# Side-chain changes in a minibinder against ribosomal protein eL18

The target is large ribosomal subunit protein eL18.

Target sequence: MKKLRKTNATLLQLIETMRSKGYSEGVPLWVALSKRLSKPSRRMSEVNISTLNRYASENEIAVVPGKVLGSGELDHKVTVAAFKFTESARRKIEENGKALTLNELMEQNPTGSNVRIIGG

Starting binder sequence: SEDEIIRFIHLRIIEIVLDIADKFGLKLKGIDEQILRYANAKTKKERIEAIIELIKALIKELEKKANQ

Computed backbone of the complex, before any changes:
């Protein structure tokens, strides 16, 4: 079975980084997210904007262990971290909110507090 | 330090729970809540309680599987 080697290498690096950060900081959230990202690509979470609108609030950071897709609209500001965003999803989020990589999430929120996991 | 060693052990326990659940295809209800509870905990007691709840959830699902 063929896998995209560039995407696989980037994902493998992220998985290792998250797991290592979890242990060094004592934050089980990073370890748990690394496990979810370790799933085969066909089982990785895909979360639409409409799902973010339904479940993500302005007062917390939404974390998607997978890809955010552009279907739907946001009626409020969200801060979202994910492995990948489609261009349309990133654009919609960035209109009033912020789209973060998972590395940026770990840098900006090292304790892993005030987070909601969406998808999975 | 002793606190660092204890935190390392906690993370190993949590990772083992996650690995067992994944290996046996178990869906642990409340797993995200207990992981976040651990992260937000202000006391050692709260951290231990979150771990205990993860272990209980694993045992419950393993018992369900054994009875099917």
């Amino acid at each position: 079975m063929k896998k995209l080697r560039k995407t696989n290498a980037t994902l493998l690096q992220l998985i290792e980084t998250m797991r290592s950060k979890g242990y060094s900081e004592g934050v089980p959230l990073w370890v748990a997210l690394s496990k979810r990202l370790s799933k085969p690509s066909r089982r990785m979470s895909e979360v639409n904007i409409s799902t973010l609108n339904r479940y993500a609030s302005e007062n917390e950071i939404a974390v998607v262990p997978g890809k955010v897709l552009g279907s739907g609209e946001l009626d409020h500001k969200v801060t979202v971290a994910a492995f990948k965003f489609t261009e349309s999803a990133r654009r919609k989020i960035e209109e009033n909110g912020k789209a973060l990589t998972l590395n940026e999430l770990m840098e900006q929120n090292p304790t892993g507090s005030n987070v909601r996991i969406i998808g999975g | 330090s002793e606190d660092e060693i204890i935190r390392f052990i906690h993370l190993r326990i949590i990772e083992i729970v996650l690995d067992i659940a994944d290996k046996f295809g178990l869906k642990l209800k409340g797993i995200d809540e207990q992981i976040l509870r651990y992260a937000n905990a202000k006391t050692k007691k709260e951290r231990i309680e979150a771990i205990i709840e993860l272990i209980k959830a694993l045992i419950k699902e393993l018992e369900k599987k054994a009875n099917q």

All structures and binding outcomes described here are computational predictions, not experimental observations.

## Design 1: leucine 28 to tyrosine

The leucine 28 to tyrosine variant is predicted to bind about as well as the starting design. Leu28, in the binder's second helix, has no stable target contact, whereas Tyr28 lies against target Arg36 and Lys39. Binder Asn40 also gains a hydrogen bond to the backbone of target Asn114. These additions bring no clear benefit, and the start remains the running best.

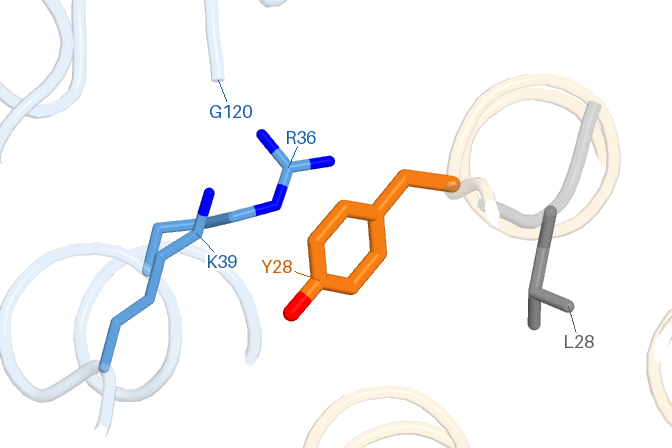
Leucine 28 to tyrosine near target Arg36 and Lys39, with the old binder overlaid on the new pose, the old side chain gray, the new one orange and target residues blue. Throughout, dashed lines are the polar contacts of just the one model drawn; the text goes by what most predictions agree on, which may be fewer bonds.

## Design 2: glutamate 15 to aspartate

Glutamate 15 to aspartate is a predicted downgrade to binding and is not kept. Glu15, in the binder's first helix, forms salt bridges with target Arg19 and Lys35, hydrogen-bonds to Tyr23 and touches Val31. Aspartate keeps all these contacts, so they do not explain the loss, although its shorter side chain may make them with poorer geometry.

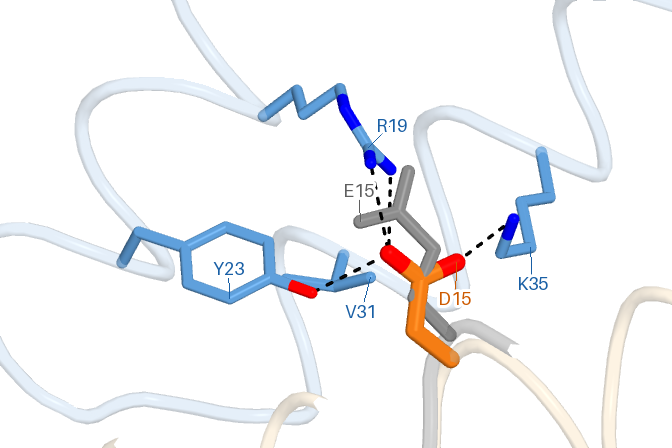
Glutamate 15 to aspartate among target Arg19, Tyr23, Val31 and Lys35.

## Design 3: aspartate 19 to tryptophan

Predicted binding is severely impaired by aspartate 19 to tryptophan, and the change is dropped. Binder Asp19 forms a salt bridge with target Lys35, while the variant cannot be placed reliably on the target. Losing the charge, adding a bulky ring, or both could be responsible.

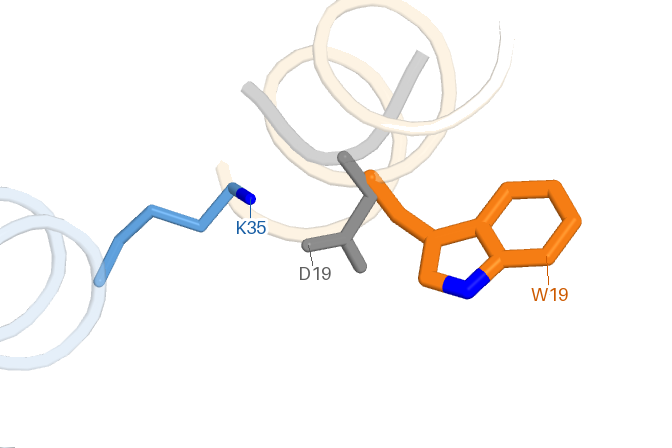
Aspartate 19 to tryptophan beside target Lys35.

## Design 4: asparagine 40 to threonine

The asparagine 40 to threonine variant is predicted to be a worse binder than the running best, which stands. Binder Asn40 only grazes target Ser113 and Asn114, and Thr40 has no lasting contact. The shorter, branched threonine may reach this loop less easily or suit the helix less well.

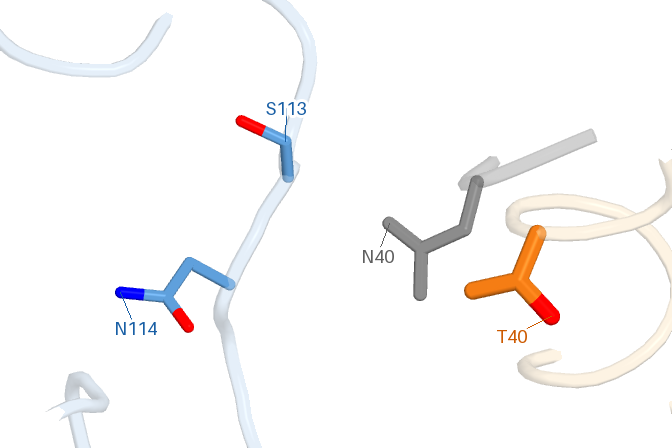
Asparagine 40 to threonine near target Ser113 and Asn114.

## Design 5: arginine 12 to isoleucine, isoleucine 35 to leucine, alanine 39 to tyrosine

Together, these changes are a large downgrade to computed binding, and none is kept. In the running best, binder Arg12 rests on target Tyr23 near the like-charged Arg19, binder Ile35 meets target Pro28, and binder Ala39 has no regular partner. The variant has no dependable pose, so any relief of charge repulsion appears to be outweighed. Crowding by the new tyrosine is possible, but its effect is not isolated.

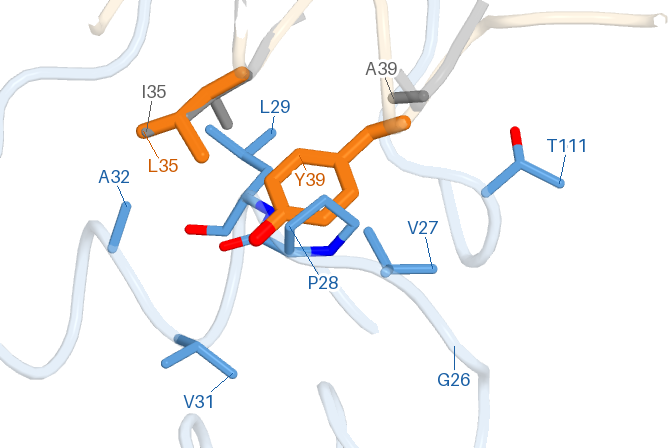
Alanine 39 to tyrosine and isoleucine 35 to leucine, overlaid on the earlier pose near target Pro28, Leu29, Ala32 and Thr111.

## Design 6: glutamate 15 to leucine, leucine 18 to methionine, isoleucine 35 to lysine

Modelled binding is greatly impaired in this variant, which is set aside. Its placement is uncertain, leaving only the old contacts to interpret. It removes the binder carboxylate that pairs with target Arg19 and Lys35, alters the residue lying on target Ala32, and puts a charge where binder Ile35 meets target Pro28. Any of these could contribute.

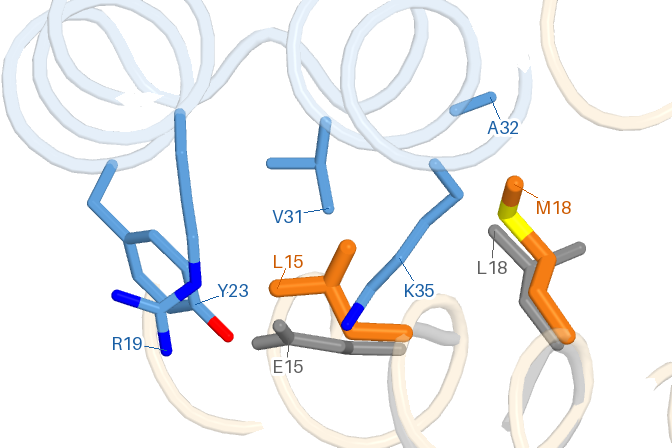
Glutamate 15 to leucine and leucine 18 to methionine, overlaid on the earlier pose near target Arg19, Tyr23, Ala32 and Lys35.

## Design 7: leucine 36 to tyrosine

The leucine 36 to tyrosine variant is predicted to be a far better binder and becomes the running best. Binder Leu36 touches only target Leu29. Tyr36 instead lies along target Asn114, Val115 and Arg116, and both contacts and hydrogen-bonds to Glu60. A broad ring with a polar tip appears to suit this partly polar surface.

Elsewhere, binder Glu33 gains a salt bridge with target Arg116, binder Asn40 a hydrogen bond to target Ser113, and binder Leu11 a contact with target Val27. The tyrosine may therefore help seat the whole binder.

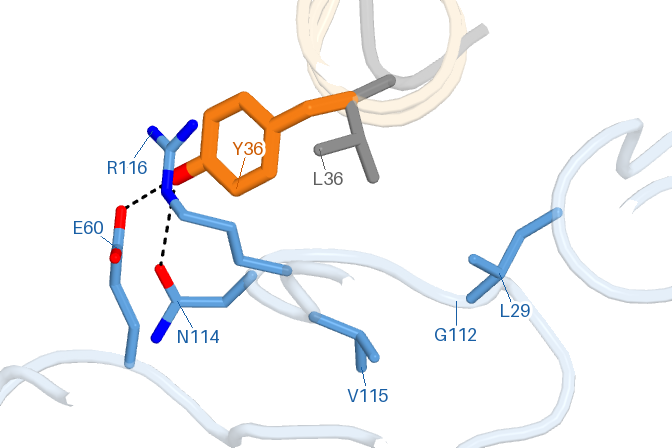
Leucine 36 to tyrosine among target Leu29, Glu60, Asn114, Val115 and Arg116.

## Design 8: isoleucine 35 to glutamate

Isoleucine 35 to glutamate is a major predicted downgrade to binding and is discarded. Binder Ile35 now rests on target Leu29, whereas the variant yields no trustworthy pose. A likely reason is the cost of stripping water from a carboxylate to place it against a nonpolar patch.

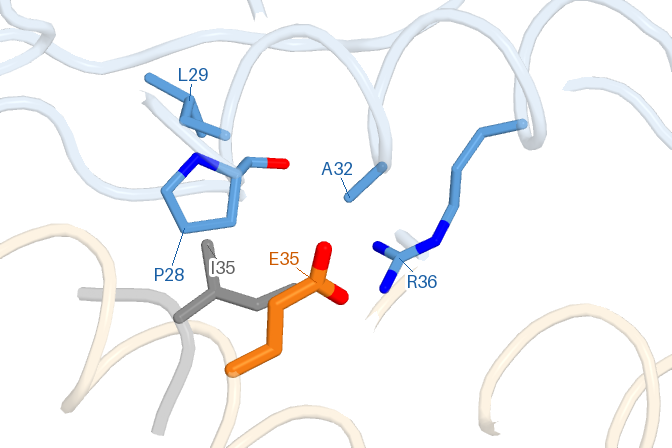
Isoleucine 35 to glutamate, overlaid on the earlier pose near target Pro28, Leu29, Ala32 and Arg36.

## Design 9: glutamate 33 to aspartate

Predicted binding is essentially unchanged by glutamate 33 to aspartate, and the binder keeps Glu33. Either acid forms the salt bridge with target Arg116. In contrast to binder position 15, this site tolerates shortening, perhaps because the flexible arginine can adjust.

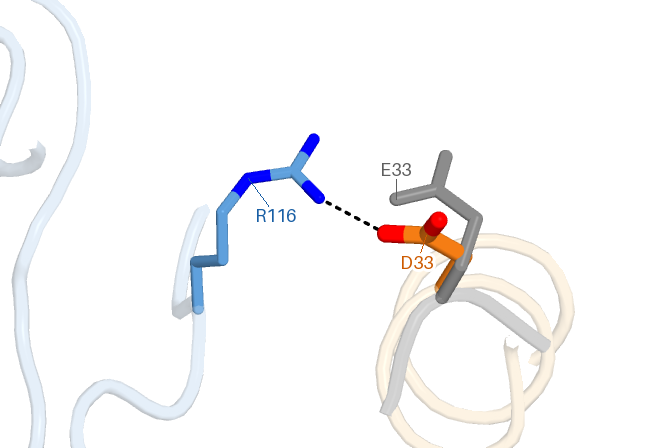
Glutamate 33 to aspartate beside target Arg116.

## Design 10: leucine 18 to glycine, tyrosine 36 to tryptophan, asparagine 40 to tyrosine

This variant is expected to be a much worse binder than the running best and is not carried forward. No reliable bound arrangement emerges. Glycine removes the side chain that covers target Ala32 and Lys35, and tends to destabilize helices. Tryptophan lacks the hydroxyl that bonds to target Glu60, and binder Tyr40 replaces an asparagine bonded to target Ser113 and the Asn114 backbone. The individual costs cannot be separated.

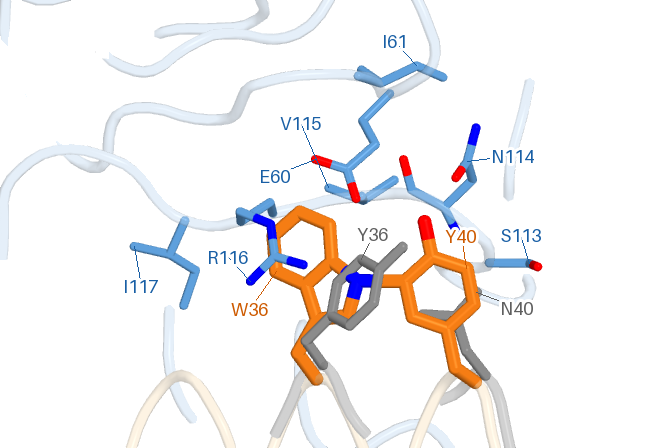
Tyrosine 36 to tryptophan and asparagine 40 to tyrosine, overlaid on the earlier pose near target Glu60 and Ser113 to Ile117.

## Design 11: tyrosine 36 to leucine, arginine 37 to asparagine, asparagine 40 to aspartate

These changes amount to a steep downgrade in modelled binding and are dropped. Binder Leu36 only brushes target Leu29 and Val115, without the bond to Glu60, and binder Asp40 loses the hydrogen bonds to target Ser113 and Asn114. The salt bridge from binder Glu33 to target Arg116 also disappears, while binder position 37 has no consistent contact in either form. The pattern resembles a reversal of design 7, though the other changes may contribute.

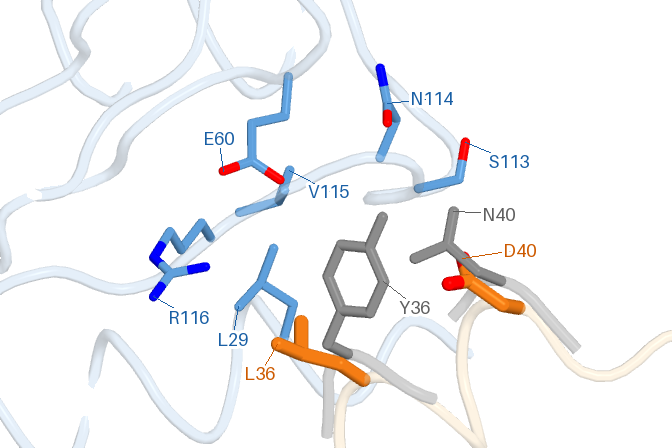
Tyrosine 36 to leucine and asparagine 40 to aspartate near target Leu29, Glu60 and Ser113 to Arg116.

## Design 12: serine 1 to aspartate, tyrosine 36 to valine, arginine 37 to lysine

Computed binding is strongly impaired in this variant, so the running best stands. Binder positions 1 and 37 make no sustained target contact before or after. Binder Val36 scarcely reaches target Leu29 and Val115, and both the hydrogen bond to target Glu60 and the salt bridge to target Arg116 are lost. Removal of the tyrosine is the most plausible cause, although it is not tested alone here.

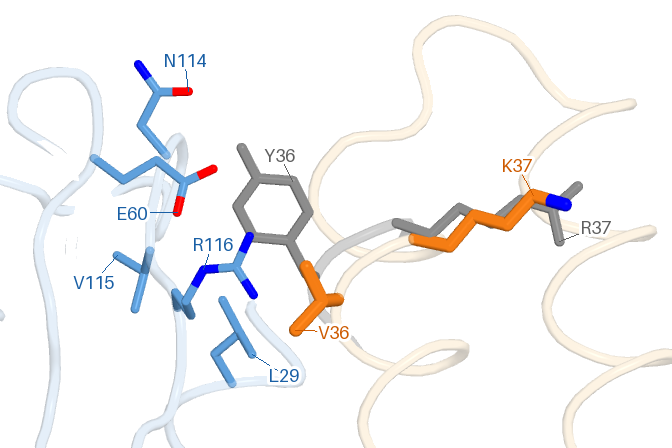
Tyrosine 36 to valine and arginine 37 to lysine, with target Leu29, Glu60 and Asn114 to Arg116.

## Design 13: alanine 39 to asparagine

The alanine 39 to asparagine variant is predicted to bind better and becomes the running best. Binder Ala39 only skims the target loop from Thr111 to Ser113, whereas Asn39 hydrogen-bonds to the backbone of target Thr111 and Gly112. Binder Ile35 shifts from target Leu29 to Pro28, and binder Leu11 and Asp32 lose contact with target Val27 and Ile117, respectively. Pairing an amide with exposed loop backbone seems to outweigh these losses.

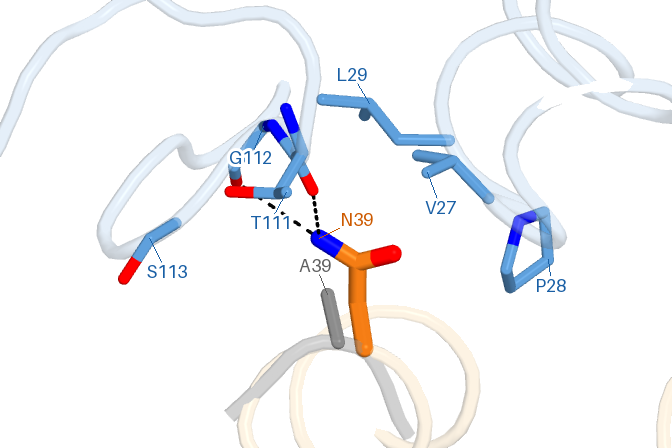
Alanine 39 to asparagine near target Val27 to Leu29 and Thr111 to Ser113.

## Design 14: leucine 11 to lysine, glutamate 15 to asparagine, aspartate 32 to glutamate

This combination is a predicted downgrade to binding and is not kept. Binder Lys11 gains a hydrogen bond to the backbone of target Gly26 but gives up leucine's contact with target Tyr23. Binder Asn15 merely touches that tyrosine, losing the hydrogen bond to it and the salt bridges with target Arg19 and Lys35. Binder Glu32 retains the bridge to target Arg36. A new bridge from binder Asp22 to target Lys35 apparently cannot offset the weakened network around target Tyr23.

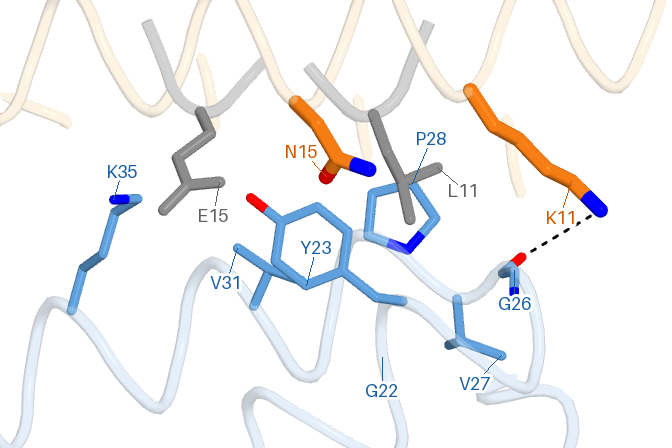
Leucine 11 to lysine and glutamate 15 to asparagine near target Tyr23, Gly26, Pro28 and Lys35.

## Design 15: isoleucine 35 to proline

Predicted binding is impaired by isoleucine 35 to proline, so the isoleucine stays. Binder Pro35 contacts target Ala32 instead of Pro28, and neighboring binder Tyr36 loses its hydrogen bond and packing with target Asn114. Proline lacks a backbone amide hydrogen and may distort the second helix, disturbing the tyrosine.

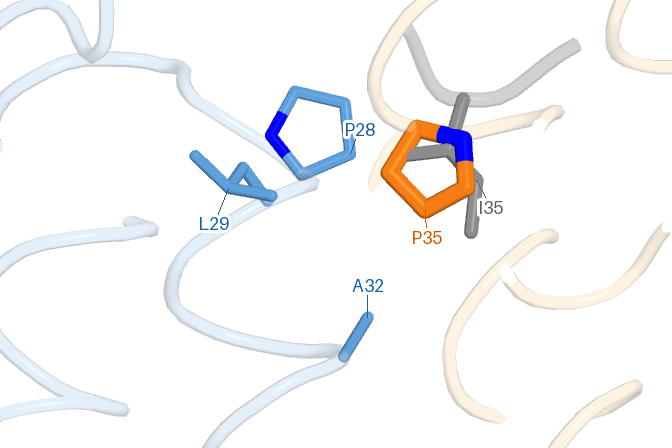
Isoleucine 35 to proline near target Pro28, Leu29 and Ala32.

## Design 16: arginine 7 to methionine, leucine 28 to tyrosine, tyrosine 38 to alanine

This variant is predicted to be a better binder than the running best, and all its changes are carried forward. Binder Met7 loses arginine's hydrogen bond to the backbone of target Gly26 but lies against both Gly26 and Pro28. Binder Tyr28 keeps the contact that leucine now makes with target Arg36 and adds a hydrogen bond to target Lys39. Binder Ala38 still touches target Pro28.

Binder Leu11 and Ile14 gain contacts with target Val31 and Ala32, respectively, and binder Arg12 no longer sits close to target Arg19, although binder Glu15 loses its bridge to target Lys35. Closer nonpolar packing may explain the gain, but no single change can be credited; leucine 28 to tyrosine alone is neutral in design 1.

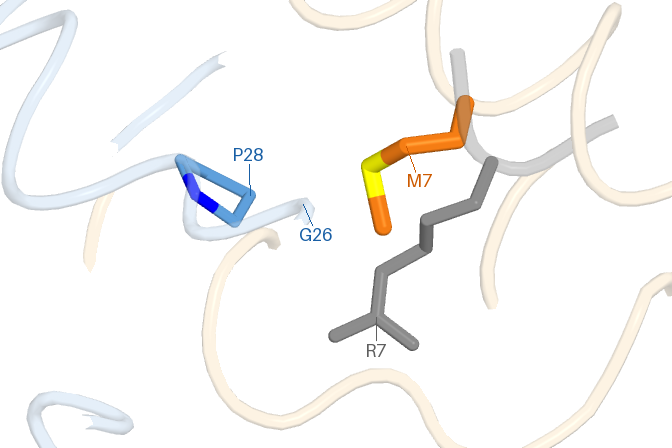
Arginine 7 to methionine beside target Gly26 and Pro28.

## Design 17: leucine 11 to tyrosine

Leucine 11 to tyrosine is a downgrade to computed binding and is not adopted. Binder Tyr11 keeps leucine's contacts with target Tyr23, Pro28 and Val31 and adds a hydrogen bond to the Gly26 backbone. However, binder Arg12 leaves target Tyr23 and nears the like-charged Arg19, and binder Ala38 loses target Pro28. The larger ring may gain its bond at the expense of the surrounding fit.

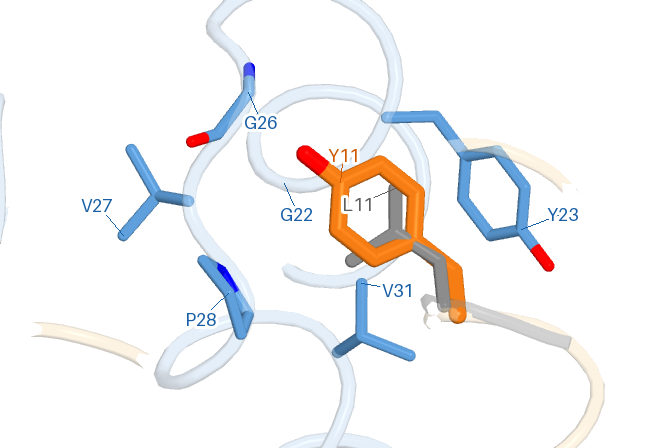
Leucine 11 to tyrosine among target Tyr23, Gly26, Pro28 and Val31.

## The final design and what the target favors

Design 16 is the overall best and is predicted to bind far better than the start, with a confidently modelled interface. It carries arginine 7 to methionine, leucine 28 to tyrosine, leucine 36 to tyrosine, tyrosine 38 to alanine and alanine 39 to asparagine.

Final binder sequence: SEDEIIMFIHLRIIEIVLDIADKFGLKYKGIDEQIYRANNAKTKKERIEAIIELIKALIKELEKKANQ

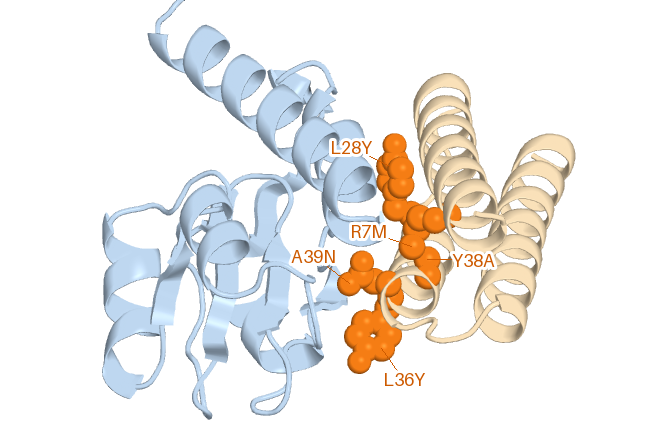
The whole final complex, with the target pale blue, the binder pale orange and side chains that differ from the start as orange spheres.

On the binder's second helix, the predictions most clearly favor tyrosine at position 36, spanning target Asn114 to Arg116 and bonding to Glu60. They also favor asparagine at binder positions 39 and 40, facing the target loop from Thr111 to Asn114.

The target's nonpolar patch of Pro28, Leu29, Val31 and Ala32 suits aliphatic side chains, notably binder Leu11 and Ile35, with Ile14 and Leu18 alongside. Binder Met7, Tyr28 and Ala38 are supported only as a set. The surrounding basic residues call for acids: binder Glu15, Asp19, Asp22, Asp32 and Glu33 pair with target Arg19, Lys35, Arg43, Arg36 and Arg116, respectively. Glutamate is preferred at binder position 15, whereas either acid serves at 33.

In the binder, the predictions disfavor a charge or proline at position 35, tryptophan at 19, tyrosine at 11 and threonine at 40. Every design that replaces binder Tyr36, always alongside other changes, is predicted to bind far worse.